The target was a DUF5666 domain-containing protein from Propionivibrio. The site considered here combined several of its strands with the neighboring loops, a surface of mixed charged and nonpolar side chains. The binder was a nanobody (VHH) of 121 residues, numbered sequentially along the chain rather than by an antibody scheme.

Target sequence: MRSLLLNALCATVFAFSATTALAADVKMVGVVEKIQLAPDGKSAKATLKDNKSGNSVVLSIGDDETLDKFKDKRIQVGDEIRARFDDAGGNNQSKSFRKTAGC

Starting nanobody: QVQLVESGGGLVQPGGSLRLSCAASGIIFSLNTAGWYRQAPGKQRELVARSTSDGAAGYADSVKGRFTISRDNDKSTVYLQMNSLKPEDTAVYYCNISELEPDGYLEPLSWGQGTQVTVSS

Backbone model:
């Protein structure tokens, strides 16, 4: 069975409550540890190691601009990223995902 | 140097209560947003509760009505009162202090090392 539509976490997504709590997005700067591009190329997970804390954070990527940069290696493992994301609901949905200027 | 120390974790039975504390030093605590996050085994860290500097509080749906965030600015401490604990609340709990930047985004300043909460029968 290759169609597992009910296995999608739609119920957990529909249980979002963070939009009623506090309307704030989080910034971080971190180094890309891992990029997991979906087979259809329409989404990705990017793992960043936070420069301040050293903790790894997994961000959900869905914008075409960032996905294209993954596909053509303009962004790759080892790059330093300034990211902005919504940390409510446990998905860390990316709002901005930009390579820093470096030195 | 900002330092955060969590305490109050432990092993409790379902339906029990714990109060977590996070003592901050090296910052003007009253001007910052405090948050509690948790990370269960095999999951990424998730927001549980947030308290803004002006006293507003927000909660994840999974903990609304059971958990209460509070702060004591005189002691530079943020608390998480956890009541009616369930096995799914088992996680390492982290406190976080963040500054609200003029562009409306939170800038994390510091994280604690975490305190383990285990809820098992």
């Amino acid at each position: 069975m290759r169609s597992l539509l009910l296995n999608a976490l739609c119920a957990t997504v529909f249980a979002f409550s963070a939009t009623t709590a506090l309307a704030a997005d989080v910034k971080m700067v971190g180094v890309v540890e891992k990029i997991q591009l979906a087979p259809d190329g329409k989404s990705a997970k990017a793992t960043l190691k936070d420069n301040k804390s050293g903790n790894s954070v997994v961000l959900s990527i869905g914008d075409d601009e960032t996905l294209d940069k993954f596909k053509d290696k303009r962004i790759q493992v080892g790059d330093e990223i300034r990211a902005r994301f919504d940390d409510a609901g446990g998905n860390n949905q990316s709002k901005s995902f930009r390579k820093t200027a470096g030195c | 140097q900002v330092q955060l120390v969590e305490s109050g974790g432990g092993l409790v039975q379902p339906g029990g209560s714990l109060r977590l504390s996070c003592a901050a030093s090296g910052i003007i605590f009253s001007l910052n947003t405090a948050g509690w996050y948790r990370q269960a085994p095999g999951k990424q860290r998730e927001l549980v509760a947030r308290s803004t500097s002006d006293g507003a509080a927000g909660y994840a749906d999974s903990v609304k009505g059971r958990f209460t965030i509070s702060r004591d600015n005189d002691k530079s401490t943020v608390y998480l009162q956890m009541n009616s604990l369930k096995p799914e609340d088992t996680a390492v709990y982290y406190c976080n202090i963040s500054e609200l930047e003029p562009d409306g985004y939170l800038e994390p300043l510091s994280w604690g090392q975490g305190t383990q909460v285990t809820v098992s029968s």

All structures were computed models of the two proteins together, and all binding outcomes were predictions, not measurements. Each round tested a variant of the parent, meaning the best design up to that point. The starting nanobody could not be placed on the target with confidence.

Round 1 made the substitution L106F in CDR3, where the leucine had no contacts that could yet be assigned. After L106F, the predicted affinity for the target was lower. The variant had no reliable placement either, so the structures offered no explanation, and L106 stayed.

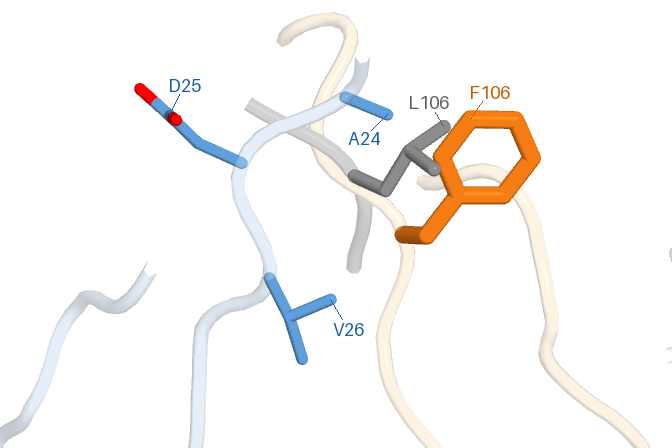
L106F near target A24, D25 and V26, with the old side chain in gray, the new one in orange and target residues in blue. Only one of the repeated predictions is pictured each time, with dashes for its possible hydrogen bonds; the description keeps to bonds found in a majority of the models.

Round 2 tried L109F, further along CDR3, at another leucine with no known partners. L109F was predicted to impair binding. Again no trustworthy complex emerged to show why, and the starting design remained the parent.

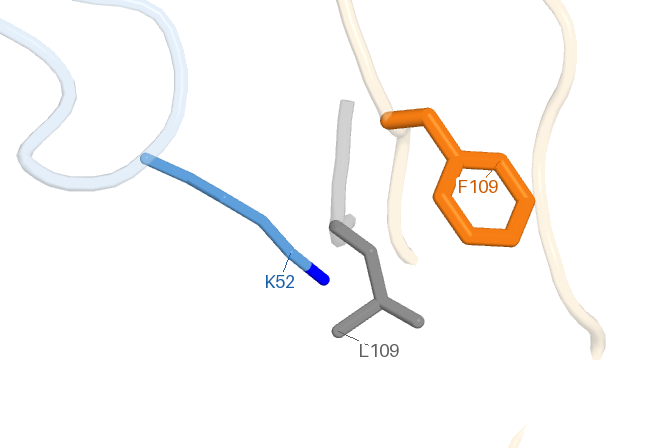
L109F beside target K52.

Round 3 replaced a CDR3 tyrosine, its contacts likewise unknown, through Y105L. With this substitution adopted, the target was predicted to be held far more tightly. A well-defined complex appeared, with L105 lying against target D25, K27 and R84. Although these residues are charged, lysine and arginine have long hydrocarbon stems, which a compact leucine may have fitted better than a bulky aromatic ring. This variant became the parent.

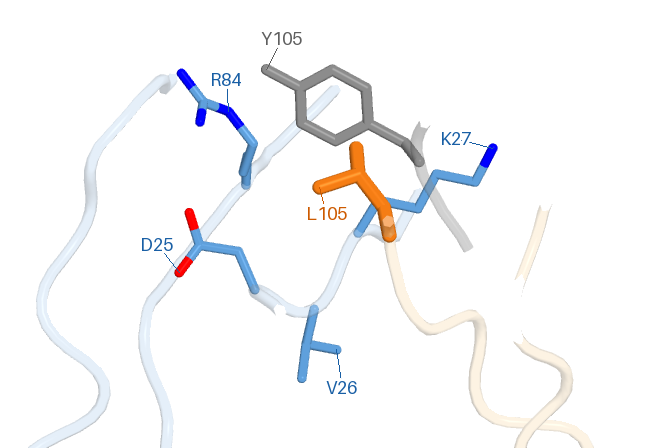
Y105L with target D25, V26, K27 and R84.

Round 4 turned to CDR2 with G58D. The glycine had grazed target T19, A21 and L22. Modeling suggested that, upon G58D, the binder lost much of its affinity for the target. It no longer had a dependable position, perhaps because there was little room for a side chain beside this uncharged stretch, and nothing there to offset a negative charge. G58 was kept.

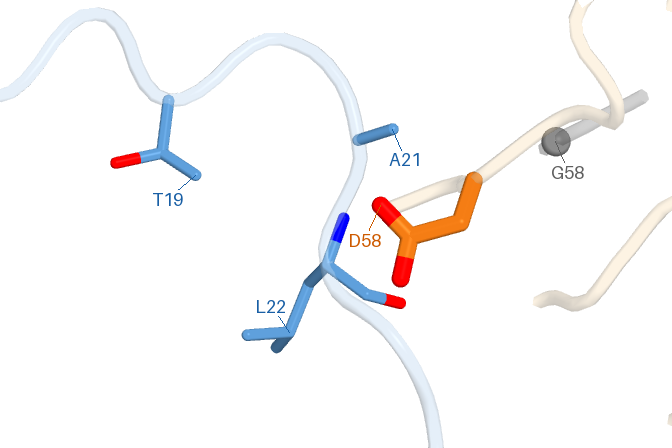
G58D near target T19, A21 and L22.

Round 5 tested A56G, also in CDR2, where the alanine lightly touched target T20 and A21. After A56G, the computed affinity was about the same. The glycine still brushed A21, and the lost methyl group had apparently contributed little. The parent was unchanged.

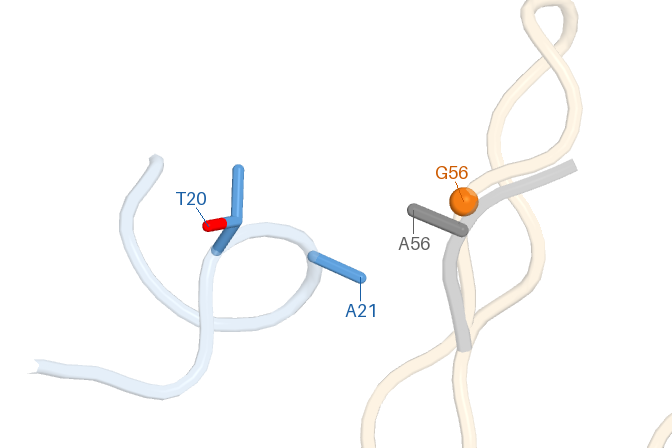
A56G next to target T20 and A21.

Round 6 introduced L105Q, replacing the leucine that rested on target D25, K27 and R84. L105Q was expected to impair binding severely. The complex became uncertain. Glutamine might seem a natural partner for charged residues, but the result suggested that this spot called for nonpolar packing against their stems. The leucine was retained.

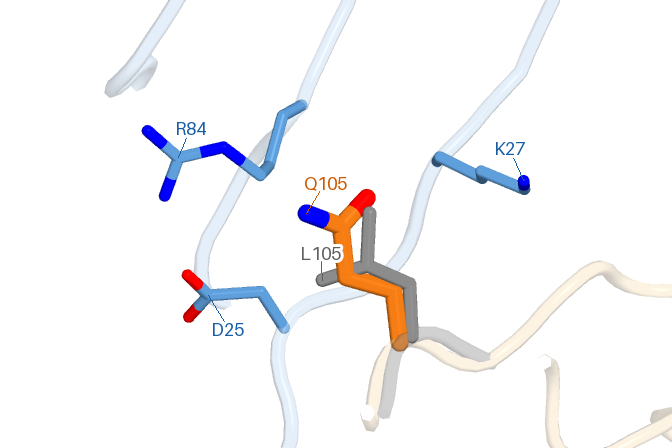
L105Q among target D25, K27 and R84.

Round 7 exchanged the same leucine, with the same target neighbors, for its isomer through L105I. Had L105I been adopted, the target would be expected to be held more weakly. Isoleucine kept those neighbors and also reached target V26. Elsewhere, binder E101 gained a salt bridge to target K27, and the backbone hydrogen bond of binder P108 to target K52 was new, but framework Q44 lost its hydrogen bonds to target K45 and N91, along with its packing on N91. Branching closer to the backbone may have shifted the whole nanobody, so shape seemed to matter as well as hydrophobicity. L105 stayed.

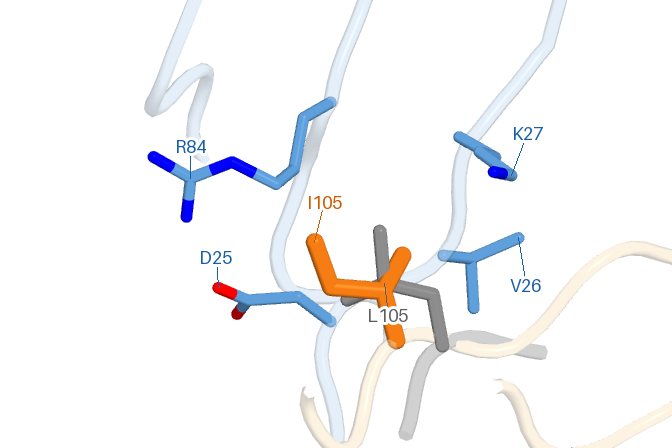
L105I with target D25, V26, K27 and R84.

Round 8 combined R50W and G58A in CDR2. The arginine had formed a salt bridge with target D87, while the glycine skimmed target T19, A21 and L22. Modeling suggested that the binder lost a great deal of affinity upon this pair of substitutions, and its placement became unreliable. Tryptophan cannot supply the charge pairing, and even alanine might have crowded position 58, but the two effects could not be separated. Neither substitution was kept.

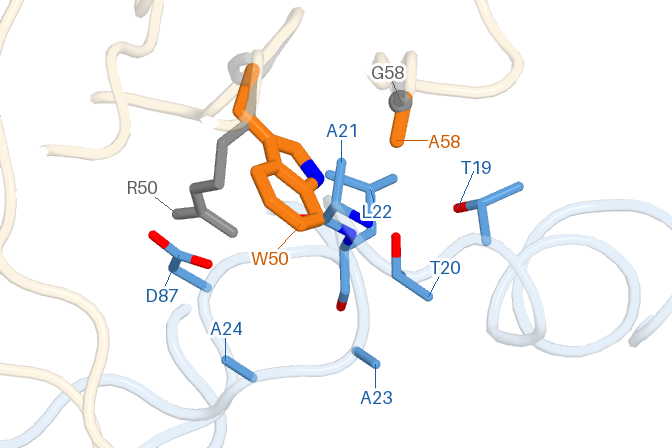
R50W and G58A laid onto the parent's pose, with target T19 through A24 and D87.

Round 9 paired G104L with L106N in CDR3. G104 had only brushed target A24. L106 sat against target A24 and V26, and its backbone was hydrogen-bonded to the backbone of target D25 and K27, much as neighboring strands pair in a sheet. After both substitutions, the predicted affinity was far lower, with no convincing complex. Asparagine would offer less nonpolar surface, and leucine might restrict a bend that glycine allowed. Either could have been responsible, and the parent stood.

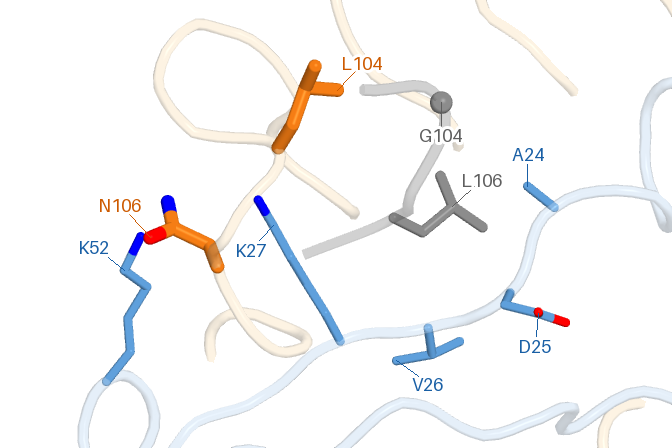
G104L and L106N laid onto the parent's pose, near target A24 through K27 and K52.

Round 10 brought together L105I and L109Y. L105 lay on target D25, K27 and R84, and L109 made glancing contact with target K52 and S53. The combination was predicted to impair binding greatly, and the nanobody could no longer be positioned reliably. L105I alone had caused a smaller predicted loss, so the tyrosine likely added to it, in keeping with the earlier result for an aromatic ring at 109. Both were discarded.

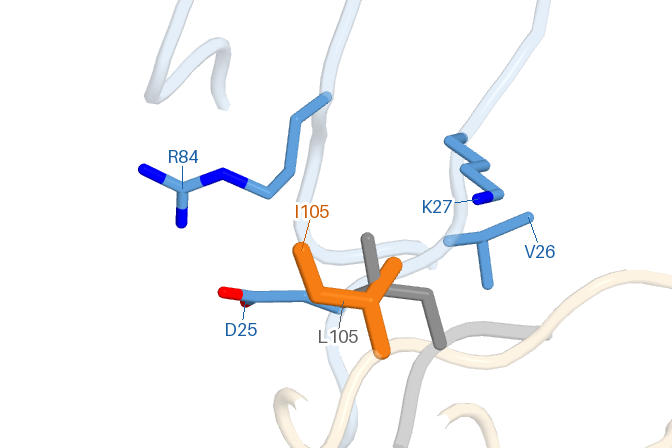
L105I with target D25, V26, K27 and R84.

Round 11 made Y59F in CDR2 and L106P in CDR3. The tyrosine had just reached target L22, whereas L106 provided packing on target A24 and V26 and the backbone pairing with D25 and K27. With these substitutions, the target was expected to be held far more weakly. No firm binding arrangement remained. Proline lacks a backbone NH and fits poorly into paired strands, making it the likelier cause, although Y59F was not tested alone. The parent was retained.

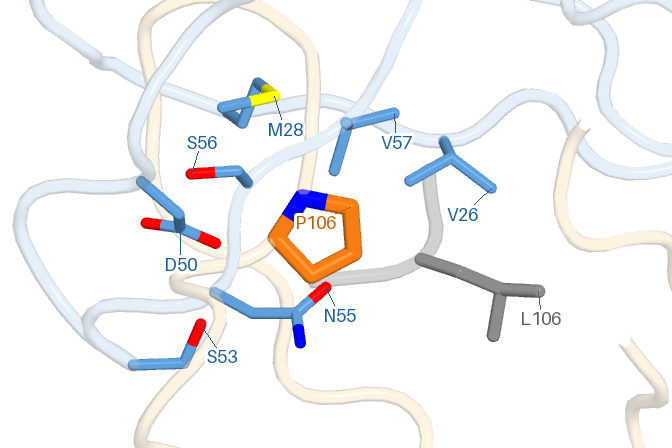
L106P laid onto the parent's pose, near target V26, M28, D50 and S53.

Round 12 combined A56G and A57P. Both CDR2 alanines lightly touched target A21, with A56 also near target T20 and A57 near target T19. Modeling suggested that the binder lost much of its affinity. Both new residues still grazed A21, but framework Q44 lost its hydrogen bond and packing with target N91, and framework R45 lost a hydrogen bond to target N55. Since A56G alone had been predicted to be neutral, the proline was the main suspect, alone or together with the glycine, possibly reshaping CDR2 and tilting the framework. The pair was dropped.

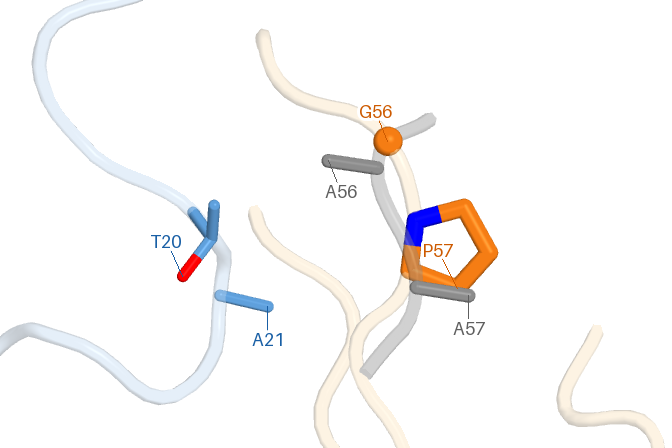
A56G and A57P beside target T20 and A21.

Round 13 tested L109G, removing a side chain that made only slight contact with target K52 and S53. After L109G, the computed affinity was far lower, and the complex was poorly defined. Such marginal contacts did not explain a loss of that size. The leucine may have supported the shape of CDR3, a role that neither flexible glycine nor the aromatic replacements appeared to fill. It remained in place.

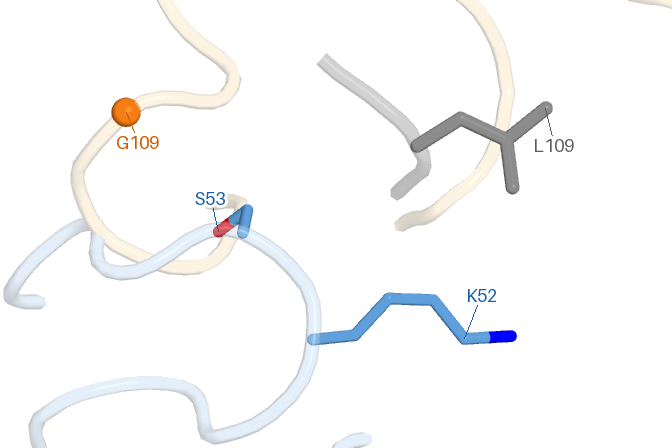
L109G laid onto the parent's pose, near target K52 and S53.

Round 14 joined D103E to L105I. D103 had formed a salt bridge with target K27, which L105 also touched along with target D25 and R84. Together the substitutions were expected to impair binding severely, leaving no credible placement. The predicted loss exceeded that of L105I alone, hinting that the longer glutamate was poorly positioned despite having the same charge. Neither was carried forward.

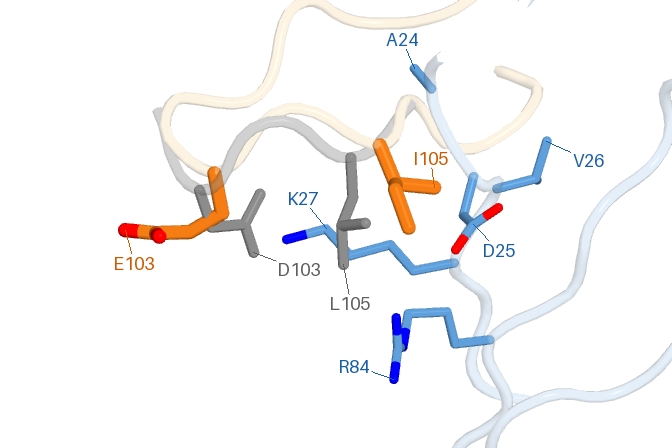
D103E and L105I laid onto the parent's pose, with target A24 through K27 and R84.

Round 15 revisited L106F, now in the parent carrying L105, where L106 packed against target A24 and V26 and paired with the target backbone. Had L106F been adopted here, the target would be expected to be held far more weakly. The model lost its defined arrangement. Phenylalanine is also nonpolar, so its bulk was the likely problem, perhaps pushing the paired backbones apart. L106 was kept.

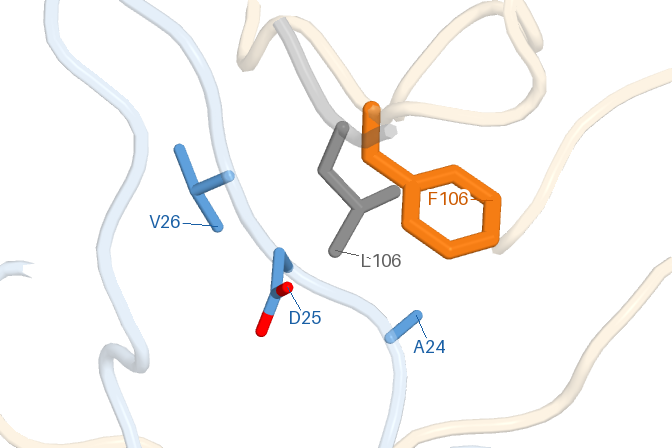
L106F near target A24, D25 and V26.

Round 16 made G104S alone, at the glycine that skirted target A24. Modeling suggested that, upon G104S, the binder lost a large part of its affinity. Its position became uncertain. That even a small side chain fared so poorly suggested a need for glycine's backbone freedom or minimal size, which also fitted the result with G104L. The parent did not change.

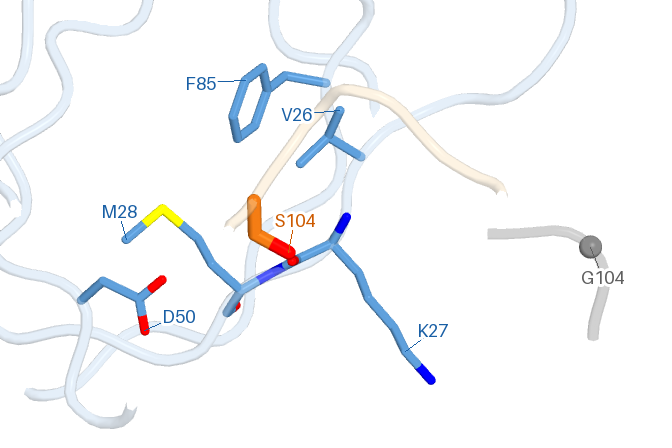
G104S laid onto the parent's pose, with target V26, K27, M28, D50 and F85.

Round 17 combined A56S in CDR2 with E107V in CDR3. A56 had brushed target T20 and A21, while E107 lay against target K27 and K52 and formed a salt bridge with K52. After these substitutions, the predicted affinity was far higher. S56 merely grazed A21. V107 gave up the salt bridge but still packed on both lysines, and binder E101 gained a salt bridge with target K27. Valine favors an extended backbone and may have steadied the adjacent strand pairing while covering the lysine stems. That made E107V the more plausible contributor, but neither substitution was isolated. Both entered the new parent.

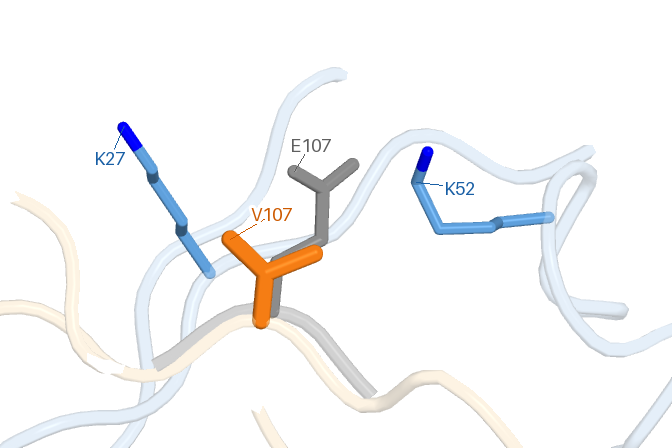
E107V with target K27 and K52.

Round 18 tested P108F in CDR3, where the proline had rested on target V26. P108F was predicted to improve binding. The phenylalanine kept V26 and extended to target M28 and F85, apparently covering a hydrophobic patch that proline was too small to span. This variant became the parent.

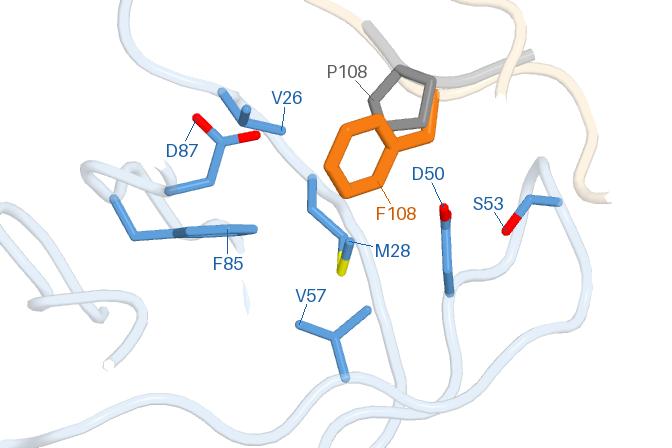
P108F with target V26, M28, F85 and surrounding residues.

Round 19 paired P102S with the reversion F108P. P102 had no consistent target contact, whereas F108 sat on target V26, M28 and F85. With both adopted, the target was predicted to be held more weakly. S102 found no steady partner, P108 touched only V26, and binder L109 no longer packed on target K52. This mirrored the previous round and pointed to the missing aromatic ring, though an effect of P102S could not be excluded. The parent was kept.

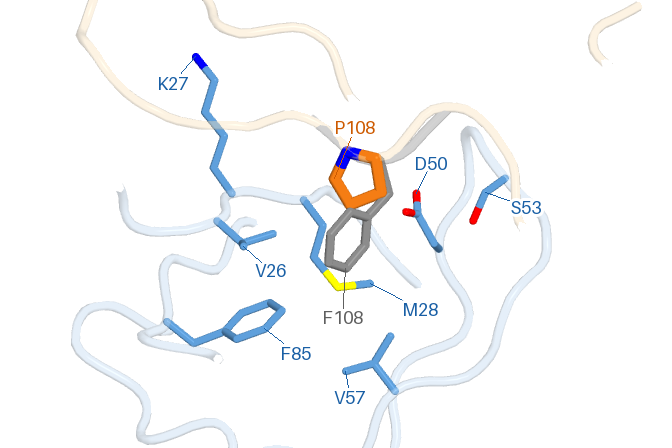
F108P with target V26, M28, F85 and surrounding residues.

The best design overall was therefore the one from round 18, carrying A56S, Y105L, E107V and P108F. It was predicted to bind far better than the starting nanobody, and its interface was modeled with confidence.

Final nanobody: QVQLVESGGGLVQPGGSLRLSCAASGIIFSLNTAGWYRQAPGKQRELVARSTSDGSAGYADSVKGRFTISRDNDKSTVYLQMNSLKPEDTAVYYCNISELEPDGLLVFLSWGQGTQVTVSS

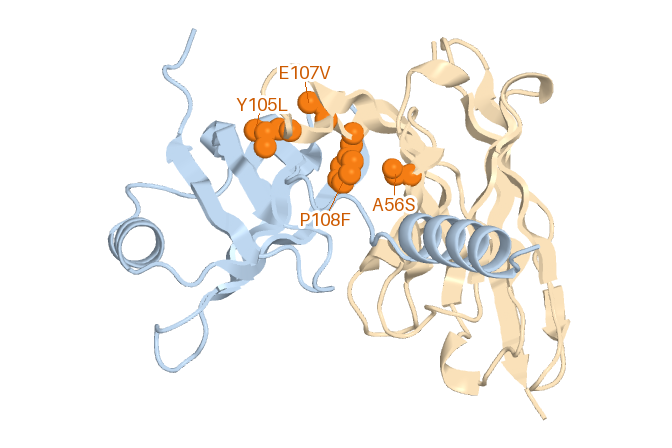
The whole final complex, with the target in pale blue, the binder in pale orange and side chains that differ from the start as orange spheres.

For this target, the predictions favored a nonpolar CDR3 segment running alongside target A24 through M28. They preferred leucine at 105 against target D25, K27 and R84, and leucine at 106, whose backbone paired with the target's. Valine at 107, introduced together with S56, lay on target K27 and K52. Phenylalanine at 108 covered target V26, M28 and F85, and leucine at 109 rested on target K52.

Around this core, the favored model placed acidic E101 and D103 against target K27, and basic R50 against target D87. The framework took part too, although these positions were never varied: Y37 hydrogen-bonded to target D87, L47 packed on target D87 and A88, Q44 hydrogen-bonded to target K45, V58 and N91, and W111 lay on target N55.

The predictions argued against tyrosine, glutamine or isoleucine at binder position 105, against phenylalanine at 106, and against aromatic residues or glycine at 109. They also disfavored the variants with proline at 57 or 106. Finally, they favored keeping the glycines at 58 and 104, which scarcely touched the target yet tolerated none of the replacements tried.